The target is a tautomerase enzyme from Gammaproteobacteria, or possibly one domain of it: MPTLNVSCAPLQPLQRKRLALAFTRQLKALGAETAHCMVFFNPLPQDCVFSAGMPMPIADRDGTPAQFHVRITLSAARDRLAHQALAEGLHACLRRHYPNAFLYLQFEPILPEHVFFSAGAPLINAAHPQGNTDS

The starting binder is a nanobody, numbered sequentially along its chain: QVQLVESGGGMVQPGGSLRLSCAASGFDFEVRVMSWVRRAPGKGPEWVSVITPSGSLTSYADSVEGRFTISRDNAKNTLYLQMNSLKPEDTALYYCARYGVLSPRRFDYWGQGTQVTVSS

Structure prediction before any mutation:
């Protein structure tokens, strides 16, 4: 169940919707159950990213994001093929709209037993994947 | 409508070569992980090879590694399998398939297959 955390210069609501849909379509094309995929946008202010001690621009002159930092929470059981295919797909999605932006993308492996959720019902641990048998 | 159409099969002597093609339509081929799968007479399906959307990572079953090469041309929506040093045990119906790397079901669509027969 991938969770995407996207940090970049502030985007307009339609820009966020467009990217979230593109990312979700990519996840579906790779076989993910998209009803369980989440995309978070974390707007960055100016002077919040430094490299070699120097501030890095988060946007160009017209406010277009100059850089994207994407953290992807993905099951530790996924293999190198899944990582490569997903990284390529997300890069292609971003390049389509932001061809000049820097991309930093990393995977954060997680075990299902470390994931909990609730939708107004009892708390569920993801290690018990029988959610379709919940009463 | 999703379509995967394999071609390039035929009869060949041991040690020979064939190149399979798979024409894809009805979906965004360039974002999909693609695979070749084969079914020998009287056996179940056997995974042969897989390739990432960009072609940057490929993987092969042990039985074909070093002899088969998977490739793709995203501009032509076509998947390829170059088969060299063919053996009688490579005789099978070869399928082009979409591979779901994030799905518990590994494949969500298969072509009709193209027959490869390796015999003296």
């Amino acid at each position: 169940m991938p969770t995407l955390n996207v940090s970049c210069a502030p985007l307009q609501p339609l820009q966020r919707k467009r990217l979230a849909l593109a990312f979700t379509r990519q996840l579906k094309a790779l076989g993910a159950e998209t009803a369980h995929c989440m995309v978070f946008f974390n707007p960055l202010p100016q002077d919040c990213v430094f490299s070699a001690g120097m501030p890095m621009p988060i946007a160009d002159r017209d406010g277009t994001p100059a850089q994207f930092h994407v953290r992807i929470t993905l099951s530790a059981a996924r293999d190198r093929l899944a990582h490569q295919a997903l990284a390529e797909g997300l890069h292609a999605c971003l390049r389509r709209h932001y061809p000049n932006a820097f991309l930093y993308l990393q995977f954060e492996p997680i075990l299902p037993e470390h994931v909990f959720f609730s939708a107004g019902a009892p708390l569920i641990n993801a290690a018990h994947p029988q959610g379709n048998t919940d009463s | 409508q999703v379509q995967l159409v394999e071609s390039g099969g035929g009869m060949v002597q041991p040690g020979g070569s064939l190149r399979l093609s798979c024409a894809a339509s009805g979906f965004d081929f360039e974002v999909r992980v693609m695979s070749w799968v084969r079914r020998a007479p009287g056996k179940g399906p056997e995974w042969v090879s897989v390739i990432t959307p960009s072609g940057s990572l490929t993987s092969y079953a042990d039985s074909v590694e070093g002899r088969f090469t998977i490739s793709r041309d995203n501009a032509k929506n076509t998947l390829y399998l170059q088969m060299n040093s063919l053996k009688p045990e490579d005789t099978a119906l070869y399928y082009c398939a979409r591979y779901g790397v994030l799905s518990p079901r590994r494949f969500d669509y298969w072509g009709q297959g193209t027959q490869v027969t390796v015999s003296s």

All structures and outcomes here are computed predictions, and none has been tested experimentally.

Step 1 makes the binder edits S54N, L57D and L102D. According to the prediction, they make the binder far worse at holding the target. In the starting design, S54 in the CDR2 loop hydrogen-bonds to target E88, and L57 rests against target R80, L81 and Q84. L102, in CDR3, lies among target L30, G31, A32 and R78. The variant cannot be placed reliably on the target. Putting charges where two leucines make contact is a plausible cause, but the edits cannot be judged separately.

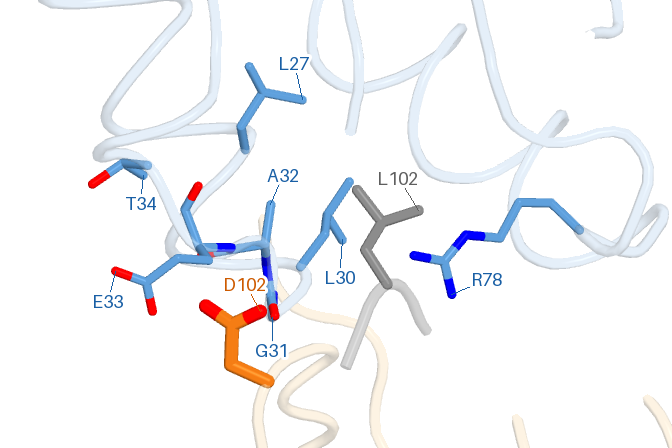
L102D is overlaid on the earlier pose near target L30, G31, A32 and R78, with the old side chain gray, the new one orange and target residues blue. Here and below, any dashes link polar atoms that lie close in one sampled model; the text follows the consensus of the predictions, so the two can differ.

Step 2 returns to the starting design and makes L57Y alone. The short version: likely far worse binding. The leucine lies along a target helix at R80, L81 and Q84, whereas the tyrosine variant has no dependable binding geometry. A larger, rigid ring may fit this surface poorly.

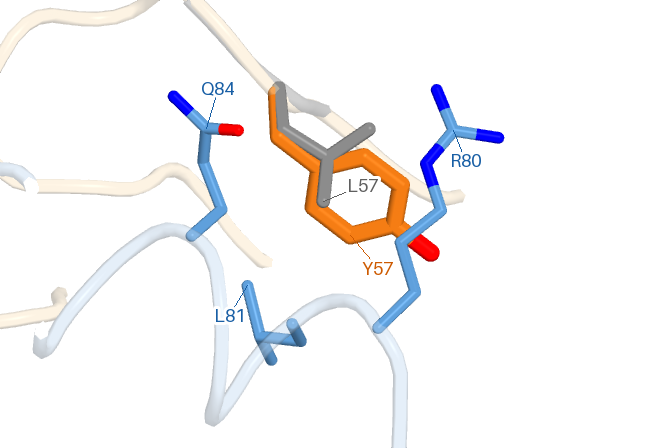
L57Y is overlaid on the earlier pose beside target R80, L81 and Q84.

In step 3 the binder undergoes L102N, and the complex is expected to form far less readily. L102 combines close packing with hydrogen bonds from its backbone to target L30 and R78. Asparagine could in principle keep those bonds, so the loss of nonpolar surface is the likelier problem, although the new contacts are uncertain.

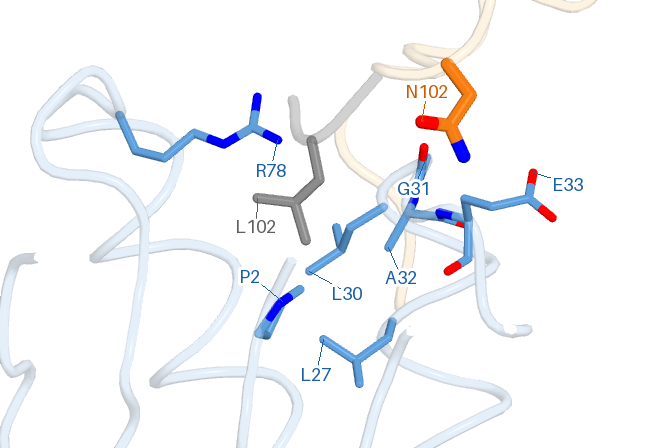
L102N is superimposed on the earlier pose among target L27, L30, G31, A32 and R78.

Step 4 makes V31T in CDR1. The prediction leaves the binder no better or worse at holding the target. The backbone of V31 hydrogen-bonds to target Q26, while threonine only grazes target Q26, A29 and L30. That bond therefore seems to contribute little. The edit is not kept.

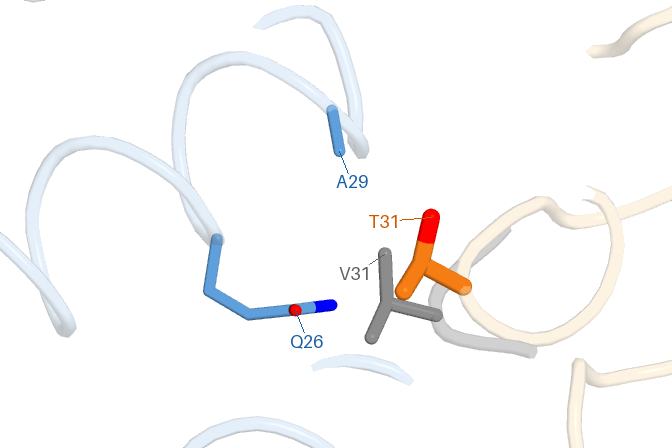
V31T is shown beside target Q26 and A29.

Step 5 combines T52Y, S54M and L57K in CDR2. In short, binding is likely far worse. T52 touches target Q84, and both T52 and S54 hydrogen-bond to target E88. The variant's position is unresolved, but larger residues probably disrupt this arrangement of small hydroxyl groups around a carboxylate. Lysine would also bring positive charge near target R80.

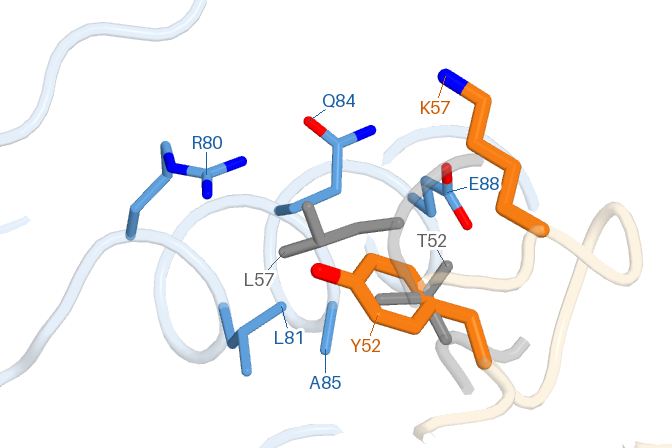
T52Y and L57K appear with target R80, L81, Q84, A85 and E88.

With G100A in CDR3, the edit of step 6, the complex is predicted to form about as readily as before. Glycine and alanine both make only glancing contact with target L30 and G31. There appears to be room for a methyl group but little for it to do, and the starting design remains the best design so far.

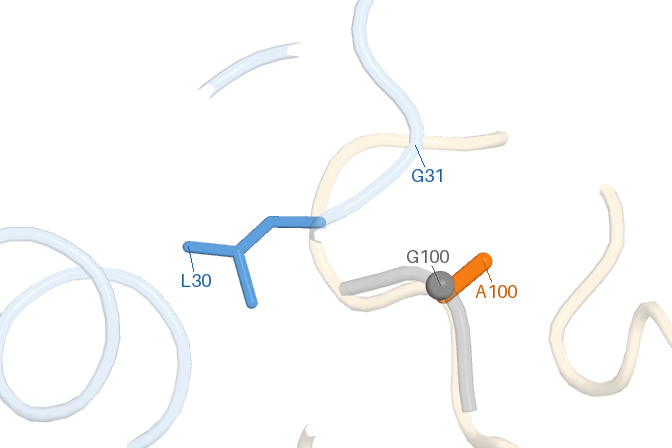
G100A is shown next to target L30 and G31.

Step 7 makes V101D, which is predicted to leave the binder far worse at holding the target. V101 in CDR3 sits against target L30, L81 and A82, and its backbone hydrogen-bonds to that of L30. No trustworthy arrangement emerges for the variant. Aspartate would presumably have to shed water among these nonpolar side chains, with nothing to balance its charge.

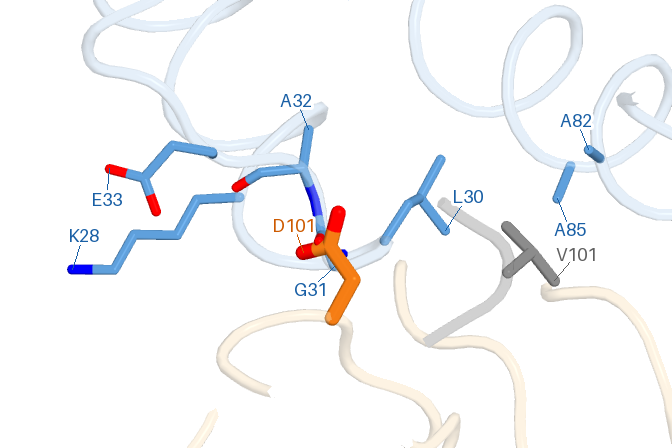
V101D is overlaid on the earlier pose near target L30, G31, A82 and A85.

Step 8 makes V50I, L57R and L102I. The likely result is far worse binding. V50 and L57 both contact target L81, and L102 fits against the target's L30 to A32 stretch; where their replacements sit is unclear. Arginine could repel target R80, and isoleucine's different shape could spoil a close fit, but no single edit can be blamed.

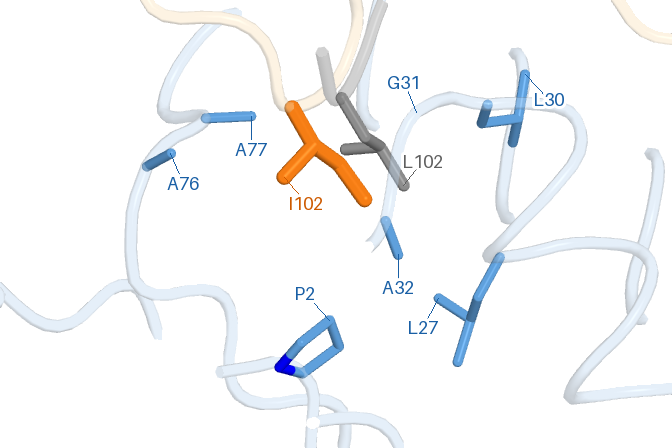
L102I appears among target P2, L27, L30, G31, A32, A76 and A77.

If the binder undergoes V33W, T52R and L102Y, as in step 9, the complex is expected to form far less readily. V33 in CDR1 only skims target L30, L81 and A85, while T52 bonds to target E88 and L102 nestles beside target R78. All three replacements are bulkier, so crowding is a reasonable guess, though the modelled complex is too uncertain to show it.

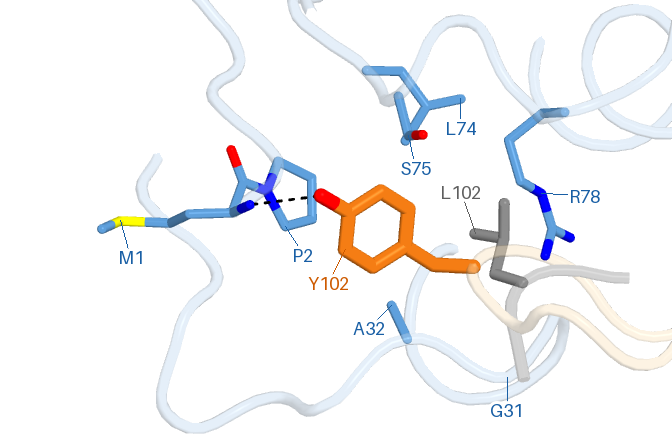
L102Y is shown with target P2, G31, A32, L74 and R78.

Step 10 makes V31L, V101R and L102W. According to the prediction, the binder holds the target far less well. V31 originally bonds to target Q26, and V101 and L102 grip target L30 through both packing and backbone hydrogen bonds. The variant finds no convincing position, perhaps because a long charged chain and a broad ring cannot reproduce that compact grip.

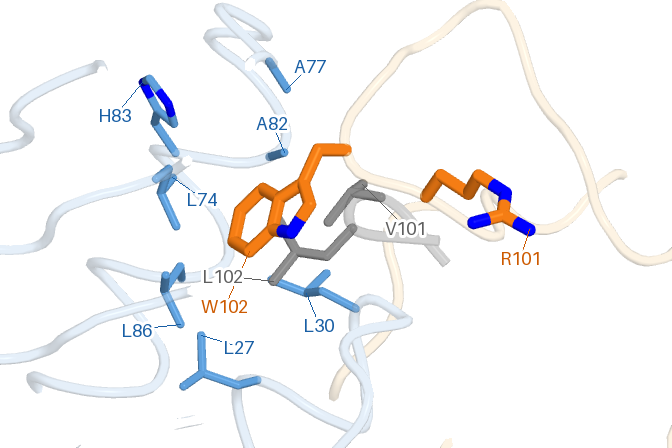
L102W and V101R appear near target L27, L30, L74, A82 and L86.

Step 11 edits each CDR, with R32S, P53Y and Y99T. The short version: likely worse binding. R32 lies against target A29 and hydrogen-bonds to its backbone, P53 touches target A85, and Y99 touches target L81. The shorter serine and threonine may fail to reach these partners, but the new contacts cannot be assigned reliably.

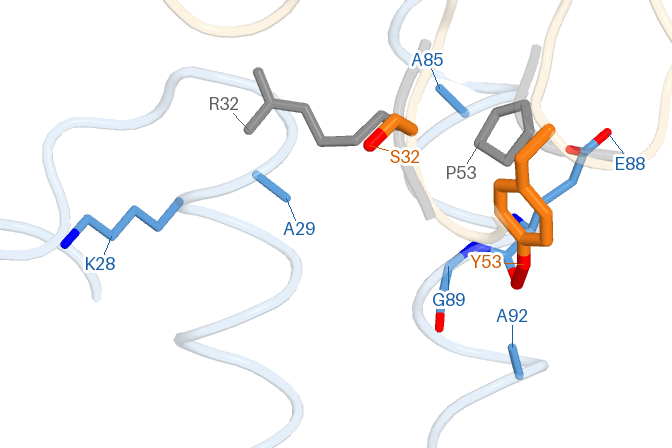
P53Y and R32S are shown with target K28, A29, A85, E88, G89 and A92.

In step 12 the binder undergoes S103Q, and the complex is predicted to form far less readily. S103 in CDR3 rests on G31 in a target loop, and the variant has no well-defined placement. Serine's small size may matter, but this modest contact does not explain so large an effect.

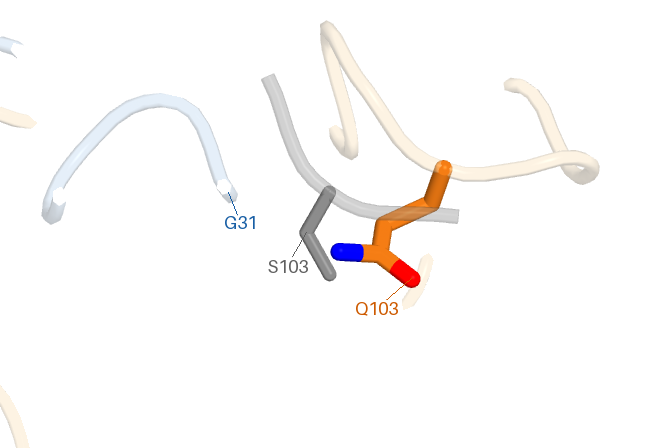
S103Q is shown beside target G31.

Step 13 makes P53L, still on the starting design. According to the prediction, it makes the binder far better at holding the target. Leucine keeps proline's contact with target A85 and adds a hydrogen bond from its backbone to target E88. Proline has no backbone NH, so replacing it supplies a donor beside the carboxylate, which plausibly explains the gain. Elsewhere, binder L57 loses its contact with target L81. This variant becomes the best design so far, and L53 is carried forward.

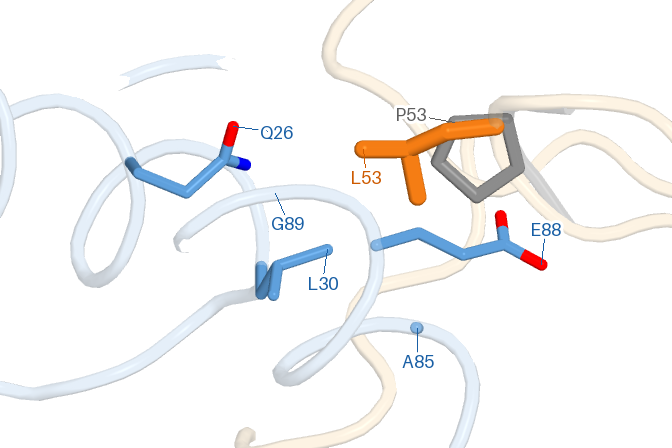
P53L appears with target Q26, L30, A85, E88 and G89.

Step 14 applies V31F, T52N and L53W to that design. In short, binding is likely far worse. Before the edits, V31 contacts target Q26 and A29, while T52 and L53 each touch target A85 and hydrogen-bond to E88. Afterward the binding geometry is unreliable. The large rings may crowd the target's helices, or asparagine may misplace the bond to E88.

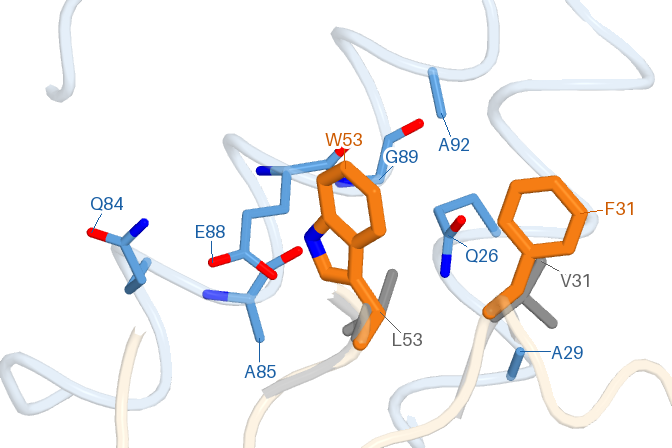
L53W and V31F are overlaid on the earlier pose near target Q26, A29, A85 and E88.

With R32Y, L53V and G100P in step 15, the complex is expected to form less readily than with the best design so far. Y32 still touches target A29 but lacks arginine's hydrogen bond to its backbone. V53 keeps the backbone bond to target E88 and shifts its packing from A85 to E88, while P100, like glycine, hardly engages the target. Binder V31 and S54 gain packing against target Q26 and E88, respectively, apparently too little to offset the losses.

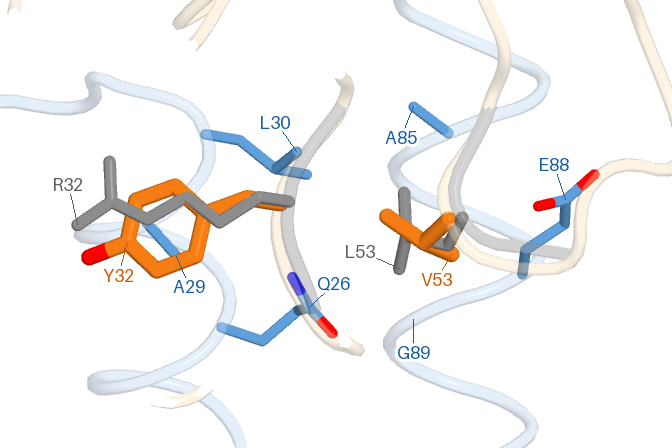
L53V and R32Y are shown with target Q26, A29, L30, A85, E88 and G89.

Step 16 makes L57Q, G100W and S103Y, leaving the binder far worse at holding the target in the prediction. W100 now reaches target G31, and Y103 keeps its position's contact with G31 while also touching and hydrogen-bonding to target E33. In CDR2, however, Q57 retains target Q84 but loses R80, and T52 loses target A85. The added CDR3 contacts seem not to repay a looser fit along the helix, or their bulk may itself be costly.

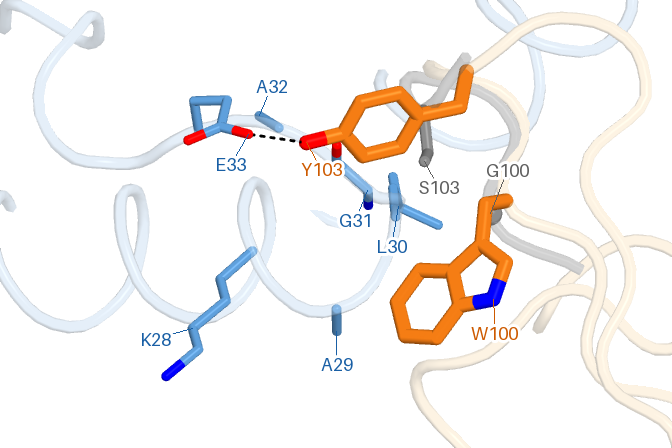
S103Y and G100W appear along target residues K28 to E33.

Step 17 makes V33R, Y99M and V101K. The likely result is far worse binding. V33 lies just within reach of target L81, which Y99 and V101 both contact, and the variant cannot be positioned with confidence. Charged groups probably suit this nonpolar patch poorly, consistent with the earlier variants carrying aspartate or arginine at binder position 101.

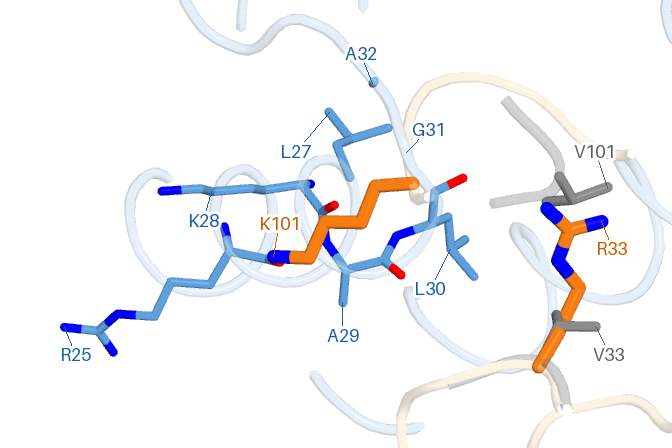
V101K and V33R are superimposed on the earlier pose near target R25 and L27 to A32.

In step 18 the P53L design undergoes V31T, S54T and G100L, and the complex is predicted to form more readily. T54 keeps serine's backbone and side-chain hydrogen bonds to target E88 and now also presses against it. L100 rests on target G31, which glycine scarcely reaches. T31 keeps the backbone bond to target Q26 but gives up valine's contact with A29. Because V31T alone is about neutral in the starting design, the added packing at 54 and 100 is the likelier source of the gain, though neither edit is isolated. All three are kept.

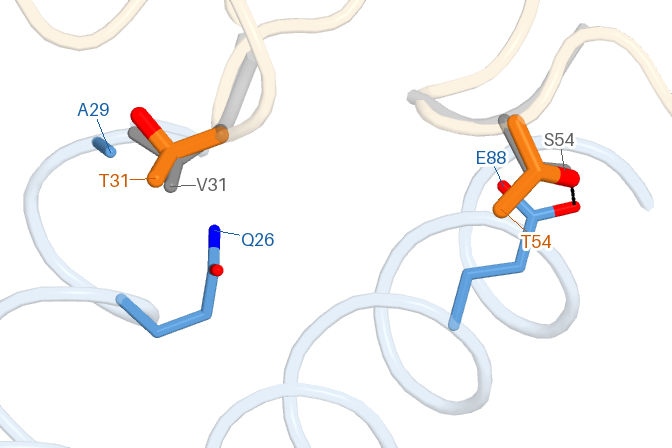
V31T and S54T are shown with target Q26, A29 and E88.

The best design overall carries V31T, P53L, S54T and G100L. It has a confidently modelled interface and is predicted to bind far better than the start. Its sequence is: QVQLVESGGGMVQPGGSLRLSCAASGFDFETRVMSWVRRAPGKGPEWVSVITLTGSLTSYADSVEGRFTISRDNAKNTLYLQMNSLKPEDTALYYCARYLVLSPRRFDYWGQGTQVTVSS

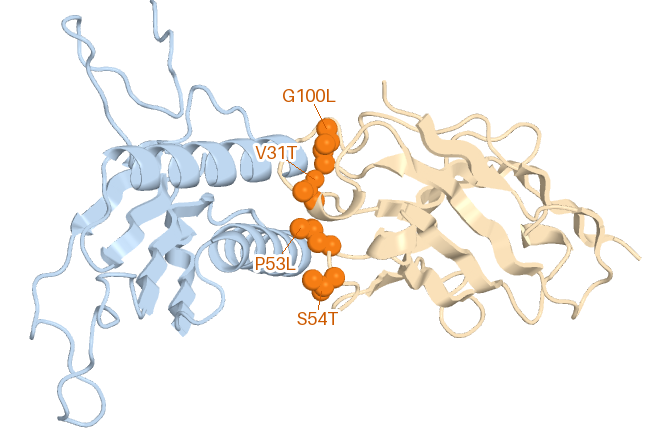
The whole final complex is shown with the target pale blue, the binder pale orange and the side chains that differ from the start as orange spheres.

The predictions favor a binder that surrounds target E88 with hydrogen-bond donors from CDR2. That means small hydroxyl side chains at binder positions 52, 54 and 56, and a free backbone NH at 53. Leucine suits 53, where it also covers target A85, and P53L is the only edit that improves predicted binding alone. Valine, tyrosine and tryptophan there appear only in combinations that fare worse.

They also favor aliphatic side chains on the target's nonpolar surface. Binder V101 bridges target L30, L81 and A82, while L102 reaches from target L30, G31 and A32 to R78 and L86, and both bond to the backbone of L30. In support, binder V50 and Y99 cover target L81, L57 lies along target R80 and Q84, and R32 bonds to the backbone of target A29. There is some freedom at binder position 31, which accepts valine or threonine, and at 100, which accepts glycine, alanine or leucine.

The clearest things to avoid, each predicted to be very costly alone, are aspartate at 101, asparagine at 102, tyrosine at 57 and glutamine in place of the small serine at 103. The combined edits suggest, less firmly, avoiding any charge at 57, 101 or 102, and large side chains at 31, 33 or 52.